Mutational analysis of a minibinder against ribosomal protein bS6

The target was bS6, a protein of the small ribosomal subunit, from the Bacteroidota/Chlorobiota group. The site comprised a β-sheet face, its adjoining loops and a helix toward the C-terminus.

Target sequence: MAQKYQYELTYVISGVVKQNQVDDIVRKVNHLIESNDGDVLEVDEWGNQRLAYEIDRKRSGYYVNMYFQAPGELVPRLERELDINDDVLRYLTLRMDAKMRRHYEQRKKRRAQEAAEEEAADESDEE

Starting binder, 63 residues in three helices: MEEEEEKEIEKFLDELAEDLKDYSEEERIRILRKVREKFFEKYPSLELQKEFKFFMVAVIYAN

Predicted complex (target, then binder):
């Protein structure tokens, strides 16, 4: 009987690969999760980033932030796949505790509200 | 004052990154999870919270 947990994964893909290769990596990660009794909850591709502040003097890269639910034993497999991929520069997997889950749900509500407000404004402007 | 707040946040993150250089990767993760909780409570802005998530990944693997 496998216990499932929620996770936040952030990973960074090399900035020298093309968008098609980025898309393939993202699909492979999502497929690995869903093929192993997991569920992808949200994928937020932040794209090529440098932090706006000078606190991050690190290489630019294509950043992906995502949330998923899976049995705990998936995580080492997923991290192994990220480790062996030369195009993935780094990653951080965090198992979500109660506070992170609460923040995630609050964030979802705020994003949904903002999207609804944006959609209403666009309709007013008569695209 | 939003501009003054941004400068305070930038200074805080710079000092935090410097302080974390003395810790192991595992300890940096533990510390940053706790700081993240407080940061998200203090700053409800989704944009600032996204910036902190970037900061976490960058700092944990900076060395």
């Amino acid at each position: 009987m496998a216990q499932k947990y929620q996770y936040e994964l952030t990973y960074v893909i090399s900035g020298v690969v093309k968008q098609n290769q980025v898309d393939d990596i993202v699909r492979k990660v999502n497929h690995l999760i869903e093929s192993n009794d997991g569920d992808v909850l949200e994928v937020d591709e932040w794209g090529n980033q440098r932090l706006a502040y000078e606190i991050d003097r690190k290489r630019s890269g294509y950043y992906v932030n995502m949330y998923f639910q899976a049995p705990g034993e998936l995580v080492p497999r997923l991290e192994r796949e990220l480790d062996i991929n030369d195009d993935v520069l780094r990653y951080l997997t965090l198992r979500m505790d109660a506070k992170m889950r609460r923040h995630y749900e609050q964030r979802k509500k705020r994003r949904a509200q903002e999207a609804a407000e944006e959609e209403a404004a666009d309709e007013s402007d008569e695209e | 004052m939003e501009e003054e707040e941004e400068k305070e946040i930038e200074k805080f993150l710079d000092e935090l990154a410097e302080d974390l250089k003395d810790y192991s990767e595992e300890e940096r993760i533990r510390i940053l999870r706790k700081v993240r909780e407080k940061f998200f409570e203090k700053y409800p802005s989704l944009e600032l919270q996204k910036e902190f998530k970037f900061f976490m990944v960058a700092v944990i693997y900076a060395n």

All structures and all gains or losses in binding were computational predictions, untested by experiment. Each step mutated the current lead, initially the starting binder, and was compared with it.

Step 1. Phenylalanine in place of Glu37, in helix 2, made no appreciable difference in silico and was not kept. The glutamate had formed a salt bridge with target Lys99 but lay near the like-charged Asp97. The ring packed against Lys99 and His103, perhaps offsetting the lost bridge.

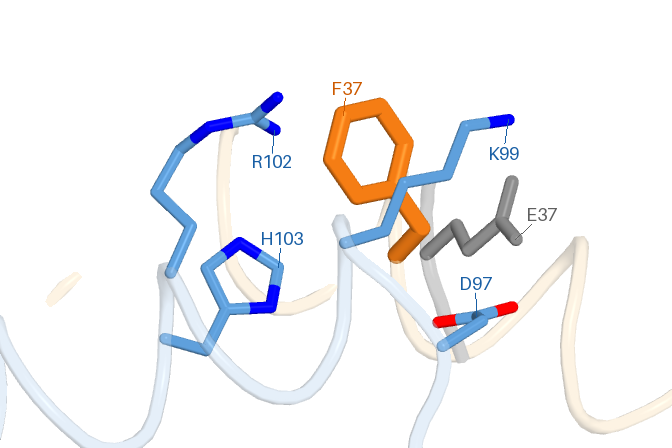
Phenylalanine in place of Glu37 near target Asp97, Lys99 and His103, with the old side chain gray, the new one orange and target residues blue. Dashes in these pictures mark polar contacts in a single prediction; the text goes by what most predictions agree on, which may be fewer bonds.

Step 2. Tryptophan in place of Ser45, with tyrosine in place of Leu46, underperformed in silico. The loop serine had only grazed target Arg110, while the leucine, in helix 3, had rested against Arg107 and Arg110. No reliable binding mode emerged, and neither mutation could be blamed individually.

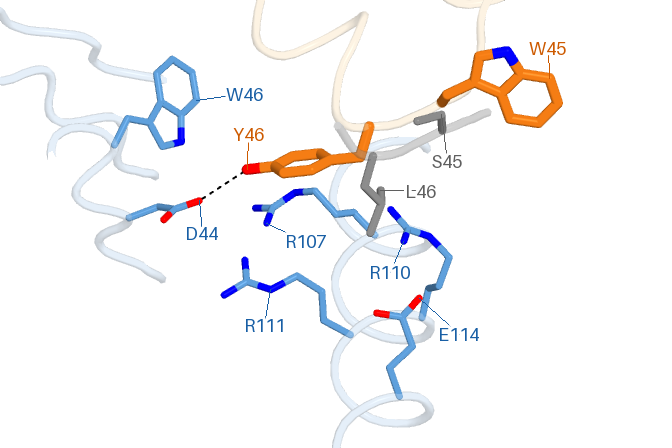
Tryptophan in place of Ser45 and tyrosine in place of Leu46, near target Arg107 and Arg110.

Step 3. With valine in place of Phe55, in helix 3, the design underperformed in silico. The ring had lain against target Ile55, whereas valine met Tyr53. Binder Lys53 gained contacts with target Glu8 and Asn65, but these apparently did not compensate for the smaller side chain.

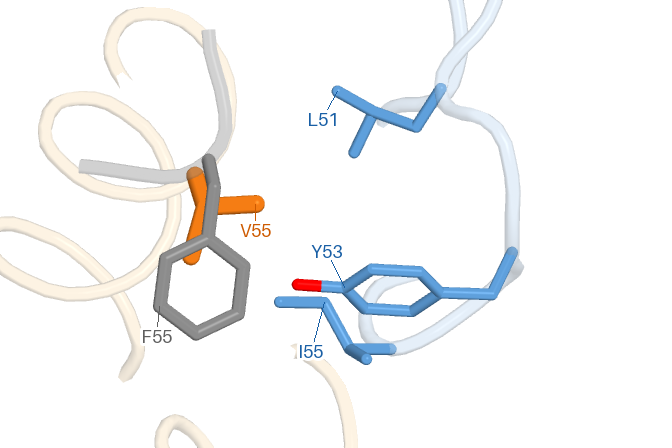
Valine in place of Phe55, beside target Leu51, Tyr53 and Ile55.

Step 4. Methionine in place of Phe55 underperformed in silico. It too exchanged target Ile55 for Tyr53, and binder Leu46 lost its contact with target Arg110. Together with valine, this suggested that hydrophobicity alone could not substitute for the ring.

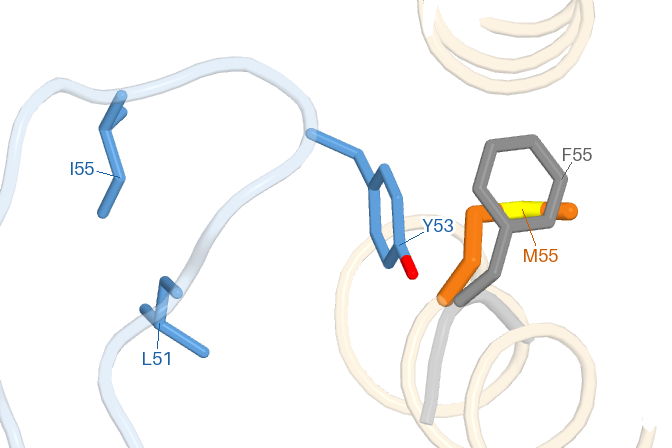
Methionine in place of Phe55, beside target Leu51, Tyr53 and Ile55.

Step 5. Histidine in place of Lys53, in helix 3, underperformed severely in silico. Although near the target's positive Arg107, the lysine had formed a salt bridge with Glu8, hydrogen-bonded to Tyr67 and leaned on Trp46. The variant could not be placed with confidence, plausibly because histidine is shorter and mostly neutral.

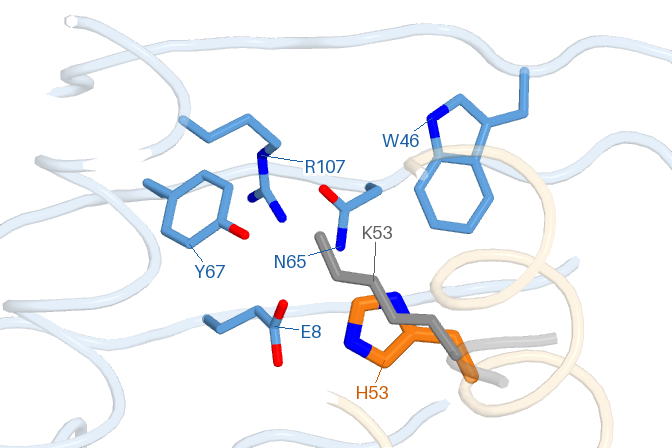
Histidine in place of Lys53, among target Glu8, Trp46, Tyr67 and Arg107.

Step 6. Methionine in place of Ile29 and isoleucine in place of Arg33, both in helix 2, together underperformed in silico. Packing against target Leu92 and Leu94, respectively, dwindled to glancing contact. The arginine's salt bridge to target Asp97 and hydrogen bond to the Arg95 backbone also disappeared, so either mutation could have been responsible.

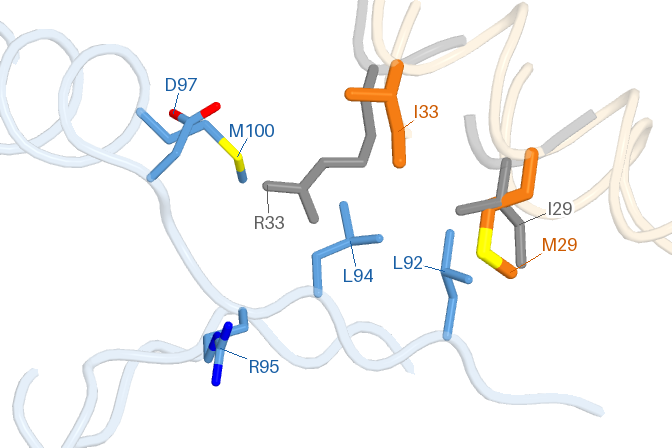
Methionine in place of Ile29 and isoleucine in place of Arg33, near target Leu92, Leu94, Arg95 and Asp97.

Step 7. A variant with methionine in place of Glu10 and tyrosine in place of Arg33 underperformed in silico. Methionine brought helix 1 into contact with target Ala52 and Tyr53. Tyrosine retained the arginine's interactions with target Leu94 and the Arg95 backbone and added Met100, but lacked the Asp97 salt bridge. That loss, shared with step 6, was a possible but unisolated cause.

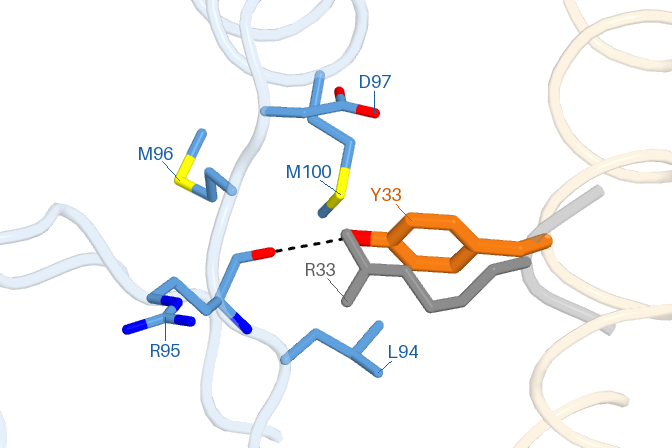
Tyrosine in place of Arg33, near target Leu94, Arg95, Asp97 and Met100.

Step 8. Leucine in place of Lys50, in helix 3, underperformed by a wide margin in silico. The lysine had lain against target Trp46, and the variant yielded no dependable complex. A shorter, branched side chain may have fitted the indole ring poorly.

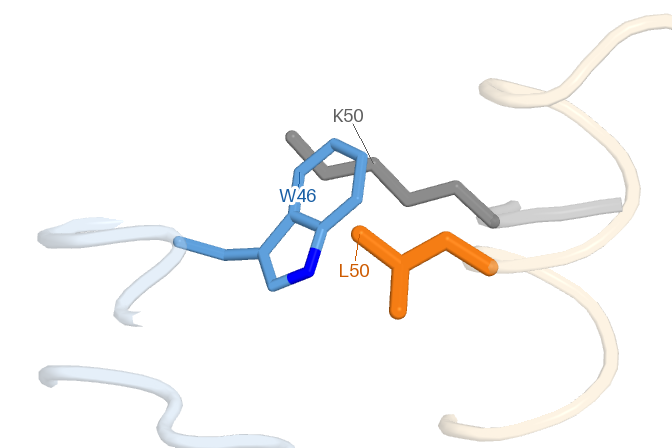
Leucine in place of Lys50, beside target Trp46.

Step 9. Tyrosine in place of Phe40, in helix 2, underperformed in silico. Both rings packed against target His103, so the contacts did not explain the cost of the added hydroxyl.

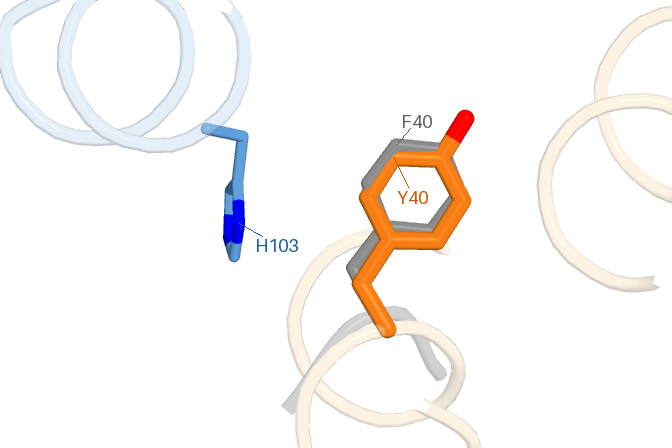
Tyrosine in place of Phe40, beside target His103.

Step 10. With proline in place of Leu48, the binder greatly underperformed in silico. The leucine had made no consistent target contact, yet the variant had no credible bound arrangement. Proline lacks a backbone amide hydrogen and probably disturbed helix 3, which carried much of the interface.

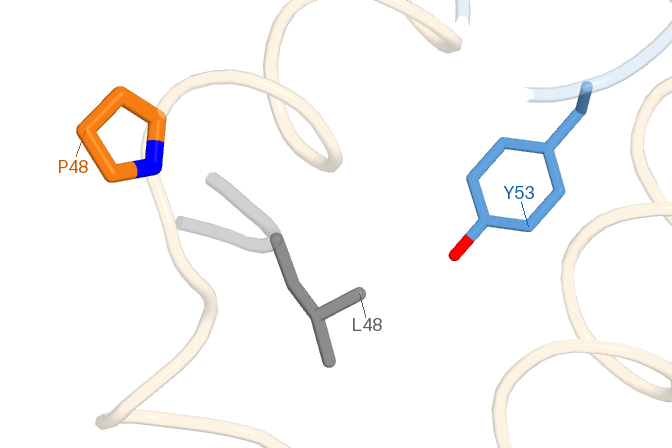
Proline in place of Leu48, overlaid on the earlier design's pose near target Tyr53.

Step 11. Isoleucine in place of Glu51, with phenylalanine in place of Met56, underperformed heavily in silico. From helix 3, the glutamate had brushed target Leu51, Ala52 and Tyr53, and the methionine had packed against Leu92. The variant's placement was too uncertain to show which mutation mattered.

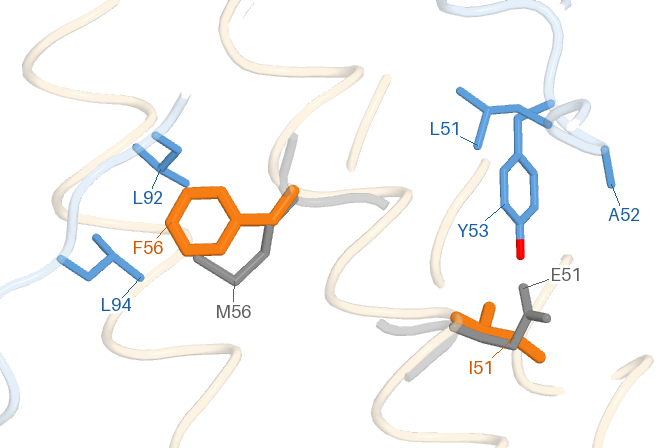
Isoleucine in place of Glu51 and phenylalanine in place of Met56, near target Leu51, Tyr53 and Leu92.

Step 12. Phenylalanine in place of Glu37, combined with valine in place of Ile60, outperformed the current lead in silico, and both were carried forward. The ring again traded the salt bridge for packing on target Lys99 and His103, while valine, in helix 3, kept the isoleucine's contact with Leu92. Since phenylalanine alone had been neutral, the gain seemed to require valine, either by itself or in combination.

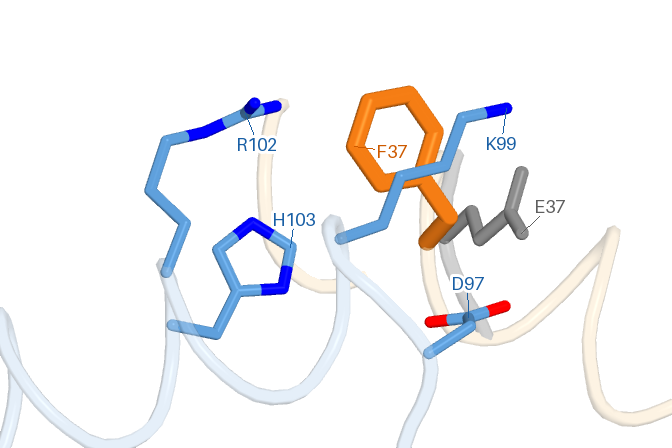
Phenylalanine in place of Glu37, near target Asp97, Lys99, Arg102 and His103.

Step 13. Proline in place of Glu25, in helix 2, outperformed the current lead in silico and was retained. Neither residue contacted the target steadily. Elsewhere, binder Val57 packed on target Arg90 and the backbone of binder Ala58 hydrogen-bonded to it, while binder Tyr61 lost its bond to the target's Tyr91 backbone. The effect was presumably indirect, perhaps through a stiffer local backbone.

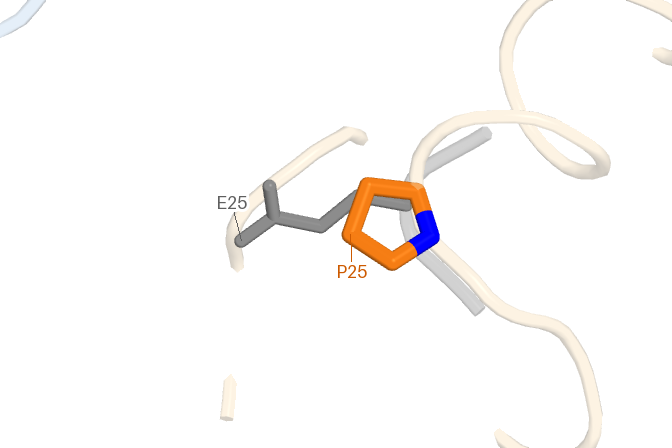
Proline in place of Glu25, with no target residue near enough to show.

Step 14. Leucine in place of Phe40 sharply underperformed in silico. It still touched target His103, but binder Phe37 and Glu41 lost their contacts with that histidine, and the backbone of binder Pro44 lost its hydrogen bond to target Arg110. Given that tyrosine had also fallen short, the position seemed to need a ring without a polar substituent.

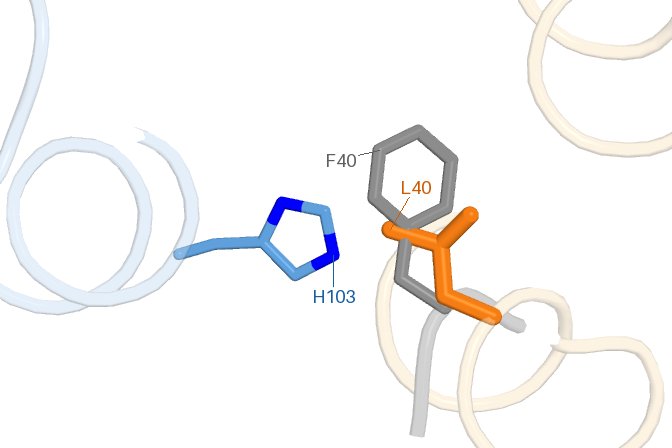
Leucine in place of Phe40, beside target His103.

Step 15. Glutamate in place of Lys53, with tryptophan in place of Phe55, underperformed drastically in silico. No trustworthy complex was obtained. Phe55 had no stable target contact in the current lead, whereas Lys53 engaged target Glu8, Trp46, Asn65 and Tyr67. Repulsion from Glu8 was a plausible cause, although the tryptophan's share was unknown.

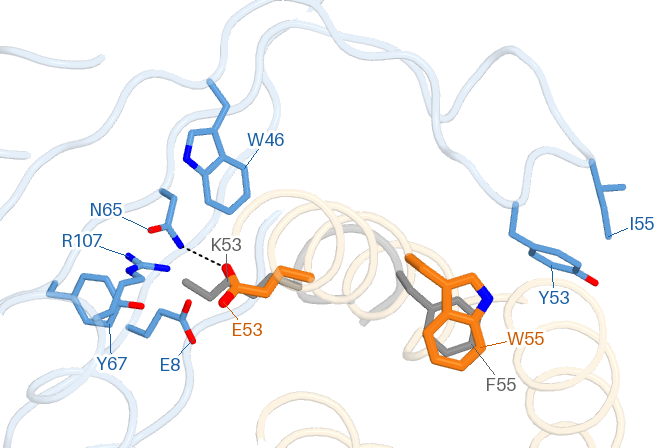
Glutamate in place of Lys53 and tryptophan in place of Phe55, near target Glu8, Trp46, Tyr53 and Tyr67.

Step 16. Methionine in place of Lys50 matched the current lead in silico and was not adopted. It preserved packing on target Trp46 and reached Asn65. Other contacts shifted: binder Gln49 engaged target His103 as Phe37 and Glu41 released it, and the Pro44 bond to target Arg110 was lost. Set against leucine in step 8, this suggested that a long, unbranched chain mattered more than charge.

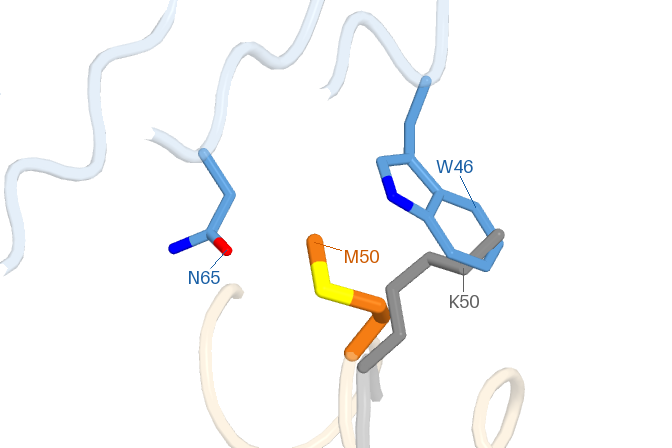
Methionine in place of Lys50, beside target Trp46 and Asn65.

Step 17. Isoleucine in place of Phe54, in helix 3, outperformed the current lead in silico and was kept. It maintained the ring's contacts with target Trp46, Gln49 and Tyr63 and added Leu51, while binder Phe37 reached target Arg102. The compact aliphatic side chain may have fitted this largely hydrophobic patch more closely.

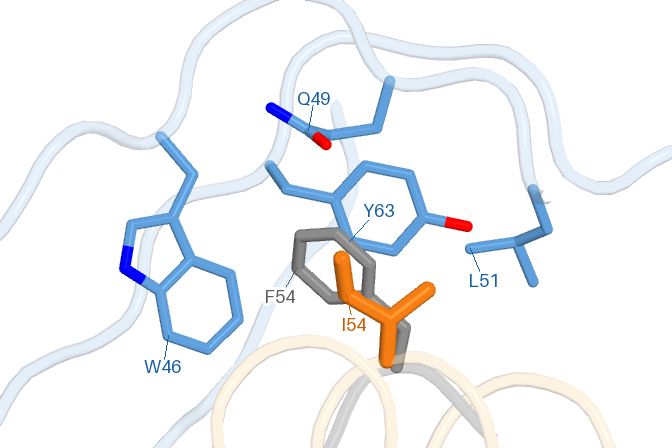
Isoleucine in place of Phe54, among target Trp46, Gln49, Leu51 and Tyr63.

The design from step 17 was the best overall. Carrying Pro25, Phe37, Ile54 and Val60, it far outperformed the starting binder in silico, and its interface was predicted with confidence.

Final sequence: MEEEEEKEIEKFLDELAEDLKDYSPEERIRILRKVRFKFFEKYPSLELQKEFKIFMVAVVYAN

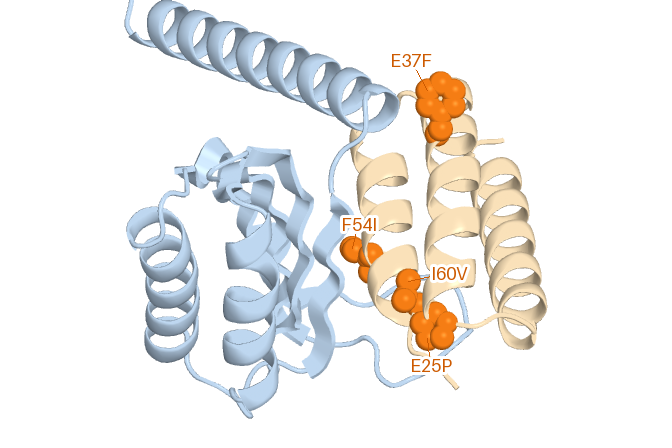
The final complex, with the target pale blue, the binder pale orange and the mutated side chains as orange spheres.

The predictions favored an interface carried by helices 2 and 3. On the target's sheet, they favored binder Lys53 paired with Glu8, a long, unbranched side chain at binder position 50 against Trp46, and isoleucine at 54 beside Leu51 and Tyr63. Hydrophobic binder residues Ile29, Met56, Val57 and Val60 surrounded target Leu92, while binder Arg33 and Arg36 paired with target Asp97 and Glu8, respectively. Along the target's helix, phenylalanine was preferred at binder position 40 against His103 and accommodated at 37, with binder Leu46 resting on the nearby arginines. Away from the interface, proline was favored at 25.

The predictions disfavored replacing binder Lys53 or Phe40, valine or methionine at 55, leucine at 50 and proline at 48. Removing Arg33 or introducing aromatic residues at 45, 46 or 56 also appeared unfavorable, although those mutations were tested only in pairs.